The target is UPF0122 protein C7381_104121 from Tissierellia.

Target sequence: MIEYFELGRLYDFYKELLTDRQREALDLYYNDDLTMIEIAEELGISKQAVSTNIKNGVSNLEKFEENLKLARNYYIIESAKDKLENLYNNSVKKKDLPTDVEEEIFAILSMLDEI

Starting nanobody (VHH), numbered sequentially along the chain: EVQLLESGGGLVQAGDSLRLSCAASGRTLSINIMGWFRQAPGKEREFVAAINLSGGSTYYADSVKGRFTISRDNAKNTVYLQMNSLKPEDTAIYYCAAGYFTRSSRAGLPDVYLYWGQGTQVTVSS

Backbone model:
Amino acid sequence: MIEYFELGRLYDFYKELLTDRQREALDLYYNDDLTMIEIAEELGISKQAVSTNIKNGVSNLEKFEENLKLARNYYIIESAKDKLENLYNNSVKKKDLPTDVEEEIFAILSMLDEI
Amino acid sequence: EVQLLESGGGLVQAGDSLRLSCAASGRTLSINIMGWFRQAPGKEREFVAAINLSGGSTYYADSVKGRFTISRDNAKNTVYLQMNSLKPEDTAIYYCAAGYFTRSSRAGLPDVYLYWGQGTQVTVSS
Repeated sequence: MIEYFELGRLYDFYKELLTDRQREALDLYYNDDLTMIEIAEELGISKQAVSTNIKNGVSNLEKFEENLKLARNYYIIESAKDKLENLYNNSVKKKDLPTDVEEEIFAILSMLDEI
Repeated sequence: EVQLLESGGGLVQAGDSLRLSCAASGRTLSINIMGWFRQAPGKEREFVAAINLSGGSTYYADSVKGRFTISRDNAKNTVYLQMNSLKPEDTAIYYCAAGYFTRSSRAGLPDVYLYWGQGTQVTVSS
């Protein structure tokens, strides 16, 4: 199974850690949907160099996530925010929790929005 | 790195069927399409069929429509090419390829495919 959506997230997190050539080639191939010949013309390099930069860029994005886990941690934080938002909204509607607990949940949600 | 492993080629008679397989392994998050190209002696490599790995949309060269079917097994990262009513003109080395694109008109362009298999020979005798 192939999950190319994850590549776009990795690129957004790590593109500044790629070499300029890798970033350029990846952006044109994955975001602008260009063929390797079109990218070669745009960048003034060979088609083989385009292919190499794309492959190395993808490999680097995967290594960055393996070591840094920014995308994984972002997903976990967003999931936690969603659960807290649900608790807060249900508590306001049903008055299931004391006011000081509701206020603390809201404060935590505000902190997580800073991330 | 994505690796593509083809299998299923061979020698058959005209009118026979043959099923090719291509298993993708490695770091597959970089691809959203897999397909088949073929190259007969003295000819340029030509598009045969492709399948989008997310939605399952399929694309075929006119020369094989109605005779060939591309399908996938997402549990195993494998695509298949079922080739029916084979003709001597189908004789070629068949290459599995994998890449990424969002526009369906790109499926037949070799230069959107980053990864290629080693090829498997299909020979159709009269």

All structures and binding effects described here come from computation, not from measurement.

## Variant 1: L53M and Y100S

The binder substitutions L53M in CDR2 and Y100S in CDR3 are expected to reduce affinity. The variant cannot be placed reliably on the target. In the parent sequence, L53 makes no lasting contact, whereas Y100 lies against target Y29 and Y30 and forms a backbone hydrogen bond with Y29. Serine may be too small to cover this aromatic patch, although L53M could also contribute. Neither is kept.

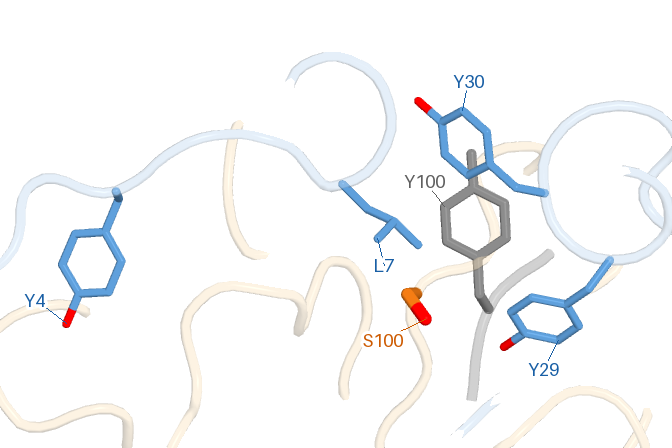
Y100S near target Y4, L7, Y29 and Y30, with the old side chain in gray, the new one in orange and target residues in blue. In every panel, a dashed line is a polar contact in that particular model; the text goes by what most predictions agree on, which may be fewer bonds.

## Variant 2: I31M and D111F

With I31M in CDR1 and D111F in CDR3, computed binding goes down. No dependable binding mode emerges. Binder I31 has no stable contact, but D111 shares a main-chain hydrogen bond with target M36, touches I37 and forms a salt bridge with K47. Phenylalanine removes the charge and adds a bulky ring, which may not fit so close to the target backbone. The parent sequence stays.

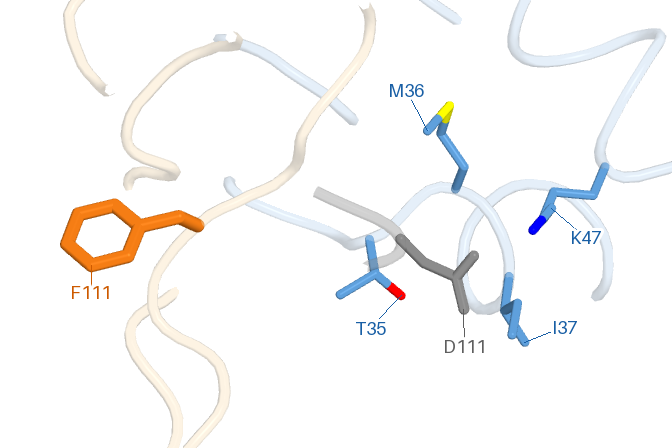
D111F laid onto the parent's pose, beside target T35, M36, I37 and K47.

## Variant 3: V112M and Y113A

The CDR3 pair V112M and Y113A is predicted to be neutral. Binder M112 retains the backbone hydrogen bond to target Y29, but leans on that residue instead of T35. Position 113 only grazes target M36 with either side chain, so its ring seems dispensable. The binder shifts: its Y100 gains target L7 and V58 while leaving Y30. These exchanges may cancel out, and the pair is not adopted.

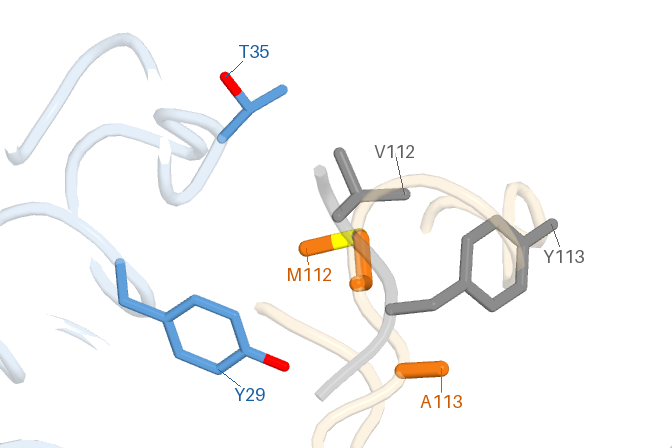
V112M and Y113A with target Y29 and T35.

## Variant 4: L29F and Y115R

Combining L29F in CDR1 with Y115R in CDR3 is predicted to be deleterious. The modelled complex is too uncertain to read new contacts from. In the parent, binder L29 touches target L7 and E62, and Y115 rests against target K55. Arginine would put a positive charge beside that lysine, a plausible liability, but this variant cannot separate the two substitutions. Both are dropped.

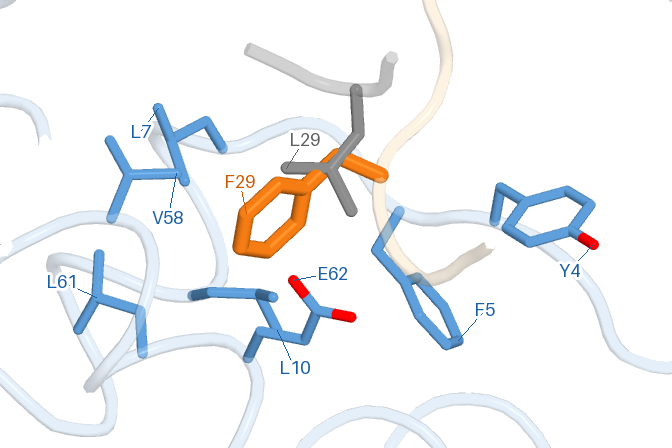
L29F among target Y4, F5, L7, L10, V58, L61 and E62.

## Variant 5: G55D and Y100K

The variant carrying G55D in CDR2 and Y100K in CDR3 comes out ahead in the prediction. Binder position 55 makes no stable contact before or after. K100 preserves the tyrosine's contacts with target Y29 and Y30, adding a hydrogen bond to the Y30 backbone and a salt bridge with target D33. Meanwhile, binder R103 loses its own salt bridge to D33.

Unlike serine, lysine has a long hydrocarbon stem that can lie against rings while its tip reaches an acid. That may explain the gain, though G55D cannot be ruled out. This becomes the parent sequence.

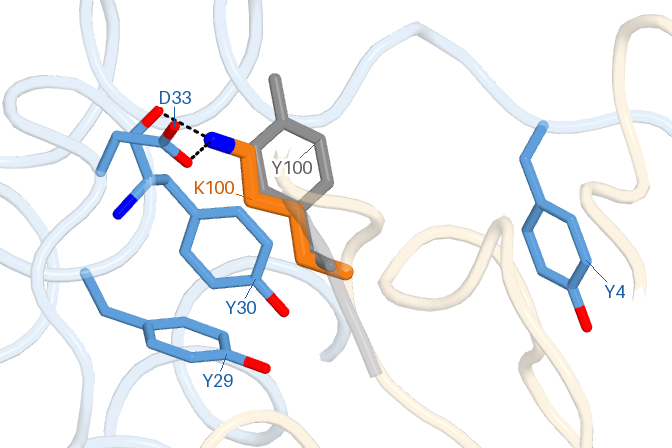
Y100K with target Y4, Y29, Y30 and D33.

## Variant 6: L29F and I33T

Together, the CDR1 substitutions L29F and I33T are expected to enhance affinity. Binder F29 keeps the leucine's contacts with target L7 and E62 and extends to L10 and V58, a greasy surface well suited to an aromatic ring. Binder position 33 stays out of steady contact, while R27 gains a hydrogen bond to target S59. The setback in variant 4 may therefore have come from Y115R, although the parent also differs. Both substitutions are carried forward.

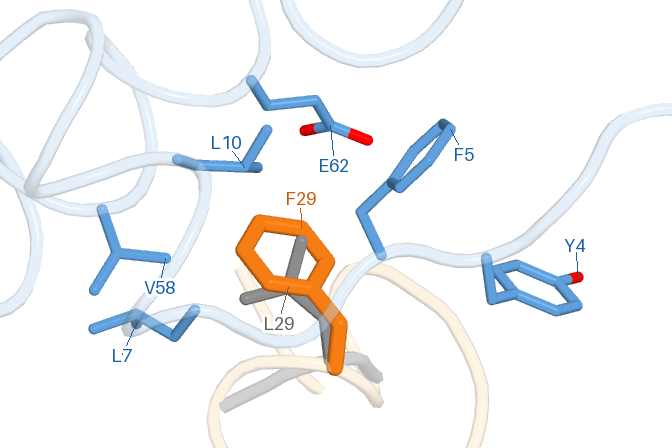
L29F beside target Y4, F5, L7, L10, V58 and E62.

## Variant 7: F29L and V112M

Computed binding goes down when the reversion F29L is paired with V112M. Binder L29 touches target Y4, L7 and E62 but no longer reaches L10 or V58. M112 adds contacts along target D33, L34 and T35, while binder K100 loses some of its hold on target Y29 and Y30. Since V112M was tolerated in variant 3, losing the ring is the likelier cause, though it is not isolated. The parent is retained.

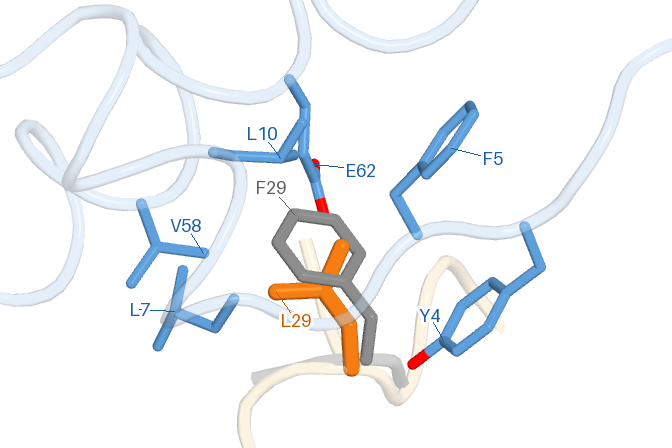
F29L beside target Y4, F5, L7, L10, V58 and E62.

## Variant 8: S30L and K100Y

S30L in CDR1, together with the return to tyrosine in K100Y, is predicted to be beneficial. Binder S30 touched target V58 and made a backbone hydrogen bond to Y30. L30 instead nestles among target E6, L7, L10, V58 and E62. Binder Y100 gives up the lysine's contacts with target Y30, stays with Y29 and reaches L7, I54 and V58.

The binder settles differently, with its F29 moving to target F5 and its F101 engaging target Y29. Broader coverage of nonpolar surface probably underlies the gain, but neither substitution can take sole credit. This is the new parent sequence.

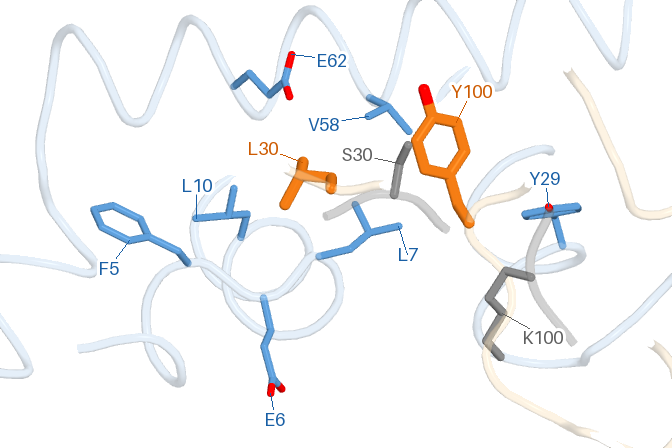
K100Y and S30L with target F5, E6, L7, L10, Y29, V58 and E62.

## Variant 9: G99P and F101N

The CDR3 pair G99P and F101N comes out behind in the prediction. Binder position 99 only brushes target Y29 in either form. N101 keeps the phenylalanine's contacts with that residue and adds hydrogen bonds to its backbone and to target D33. However, binder L30 loses target V58, and Y100 loses I54. Proline may constrain the loop, and exposed hydrogen bonds may be poor compensation for nonpolar contact. Neither substitution is kept.

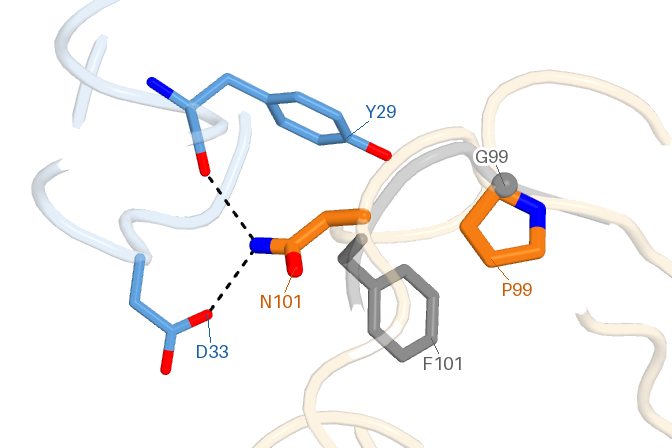
F101N and G99P with target Y29 and D33.

## Variant 10: F101Y and R106N

Introducing F101Y and R106N into CDR3 is expected to reduce affinity. Binder Y101 stays against target Y29 and gains a hydrogen bond to the D33 backbone. N106 retains the arginine's hydrogen bond to that backbone but, being short and uncharged, forfeits the salt bridge with target E38. Binder Y100 also loosens from target Y29 and I54. Either loss could outweigh the new bond, and the parent stays.

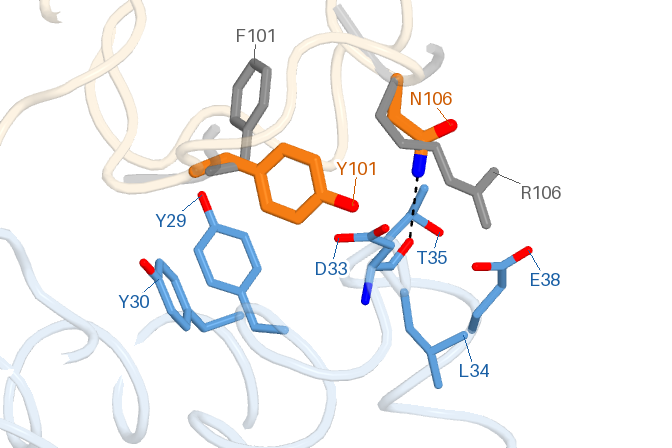
F101Y and R106N with target Y29, Y30, D33, L34, T35 and E38.

## Variant 11: L30S and F101W

For L30S with F101W, the predicted effect is deleterious. Binder S30 hydrogen bonds to target E62 but abandons the leucine's contacts with E6, L7, L10 and V58. W101 scarcely reaches target Y29 and loses the backbone hydrogen bond there, suggesting that the larger ring fits poorly. Binder Y100 again loses target I54. The two substitutions cannot be weighed separately, and both are discarded.

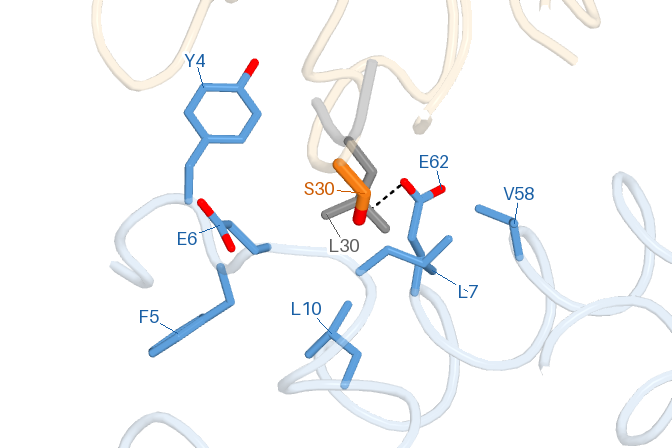
L30S near target Y4, F5, E6, L7, L10, V58 and E62.

## Variant 12: S105T and Y113P

Computed binding goes down sharply with S105T and Y113P in CDR3. The binder finds no credible placement. Neither original residue does much at the interface, so direct contacts do not explain the drop. Alanine was tolerated at 113, but proline restricts the backbone and may distort the stretch from binder D111 to L114, which does hold the target. The parent is unchanged.

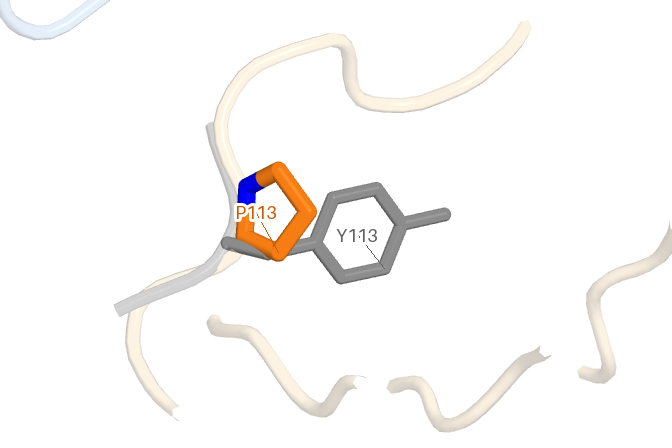
Y113P laid onto the parent's pose, with no target residue close enough to be drawn.

## Variant 13: L30G and G56D

L30G in CDR1 and G56D in CDR2 leave predicted affinity about the same. Binder G30 loses the leucine's broad contact and merely skims target Y4 and L7, while position 56 remains without a stable partner. Binder F29 moves from target F5 back to L7 and L10, and R27 gains a salt bridge with target E66.

The neighbouring ring apparently fills in for the leucine. L30 thus seems replaceable, which points more toward F101W as the problem in variant 11. The parent sequence is retained.

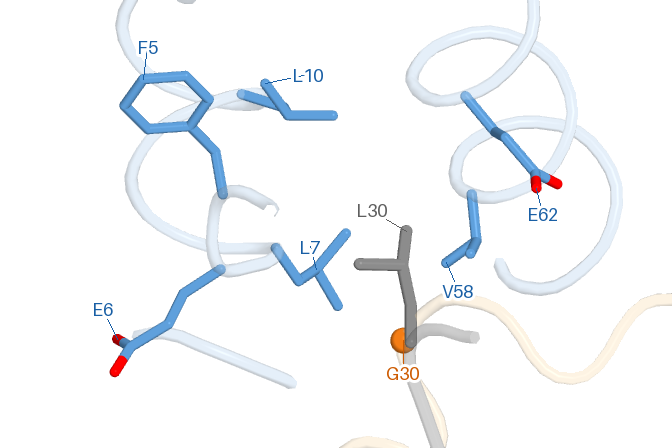
L30G near target F5, E6, L7, L10, V58 and E62.

## Variant 14: R103H and D111S

The prediction is essentially unchanged by R103H and D111S in CDR3. Binder H103 touches target D33 as the arginine did. S111 loses the salt bridge with target K47 and some backbone-directed hydrogen bonds, yet keeps the main-chain bond with M36 and the contact with I37. Set beside variant 2, this suggests that compact size and backbone pairing matter more than charge at 111. The pair is not carried forward.

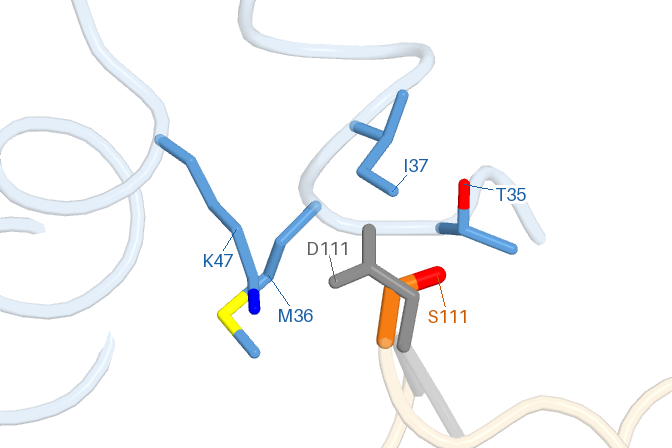
D111S beside target T35, M36, I37 and K47.

## Variant 15: F101L and L114D

The CDR3 substitutions F101L and L114D are predicted to be strongly deleterious. No reliable complex is obtained. In the parent, binder F101 lies against target Y29, and L114 sits among target Y29, M36, S51, I54 and K55. Aspartate would push a charge into this largely nonpolar site, probably at a cost that nearby K55 cannot repay. Losing the ring at 101 may add to the damage, and both are rejected.

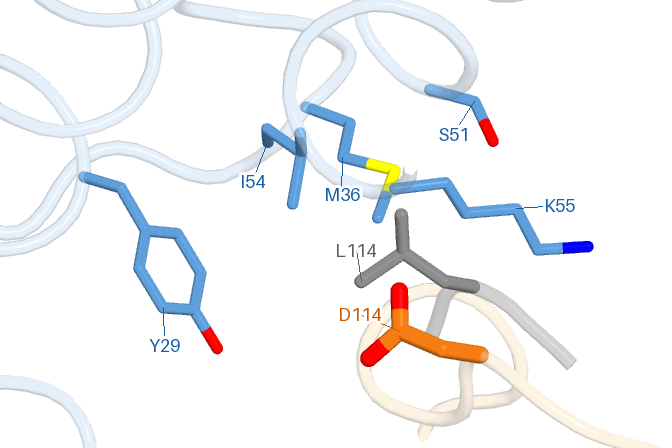
L114D laid among target Y29, M36, S51, I54 and K55.

## The resulting design

The best design overall is variant 8, which differs from the start by L29F, S30L, I33T and G55D, with Y100 restored. Its computed binding is far better than that of the starting nanobody, and its predicted interface is moderately confident.

Final sequence: EVQLLESGGGLVQAGDSLRLSCAASGRTFLINTMGWFRQAPGKEREFVAAINLSDGSTYYADSVKGRFTISRDNAKNTVYLQMNSLKPEDTAIYYCAAGYFTRSSRAGLPDVYLYWGQGTQVTVSS

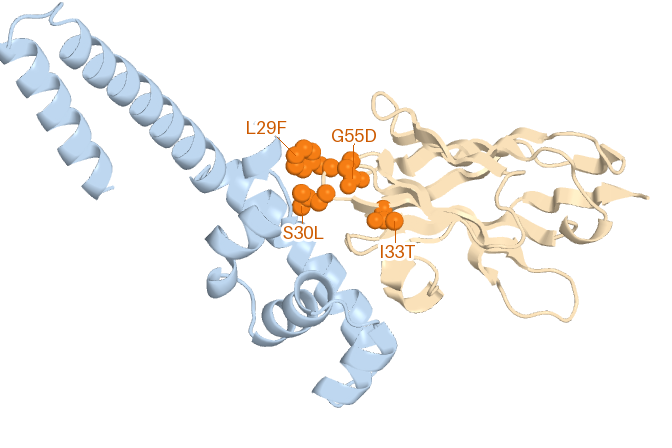
The whole final complex, with the target in pale blue, the binder in pale orange and the side chains that differ from the start as orange spheres.

## What the predictions favor

The predictions favor nonpolar coverage of target L7, L10 and V58 by CDR1, with phenylalanine at binder position 29 and leucine as a useful but replaceable neighbour at 30. Around target Y29, M36 and I54, they favor a long or aromatic side chain at binder 100, phenylalanine at 101 and leucine at 114. Every variant replacing F101 falls behind, although each carries a second substitution.

At the polar edge, the favored design keeps binder R27 near target E62, R106 near E38 and Y115 against K55. Binder 111 appears to need a compact residue that preserves main-chain pairing with target M36.

The changes to avoid, all inferred from paired substitutions, are serine at binder 100, a bulky ring at 111, an acid at 114, arginine at 115 and proline at 99 or 113. Extra hydrogen bonds are not predicted to help when nonpolar contact is lost alongside them.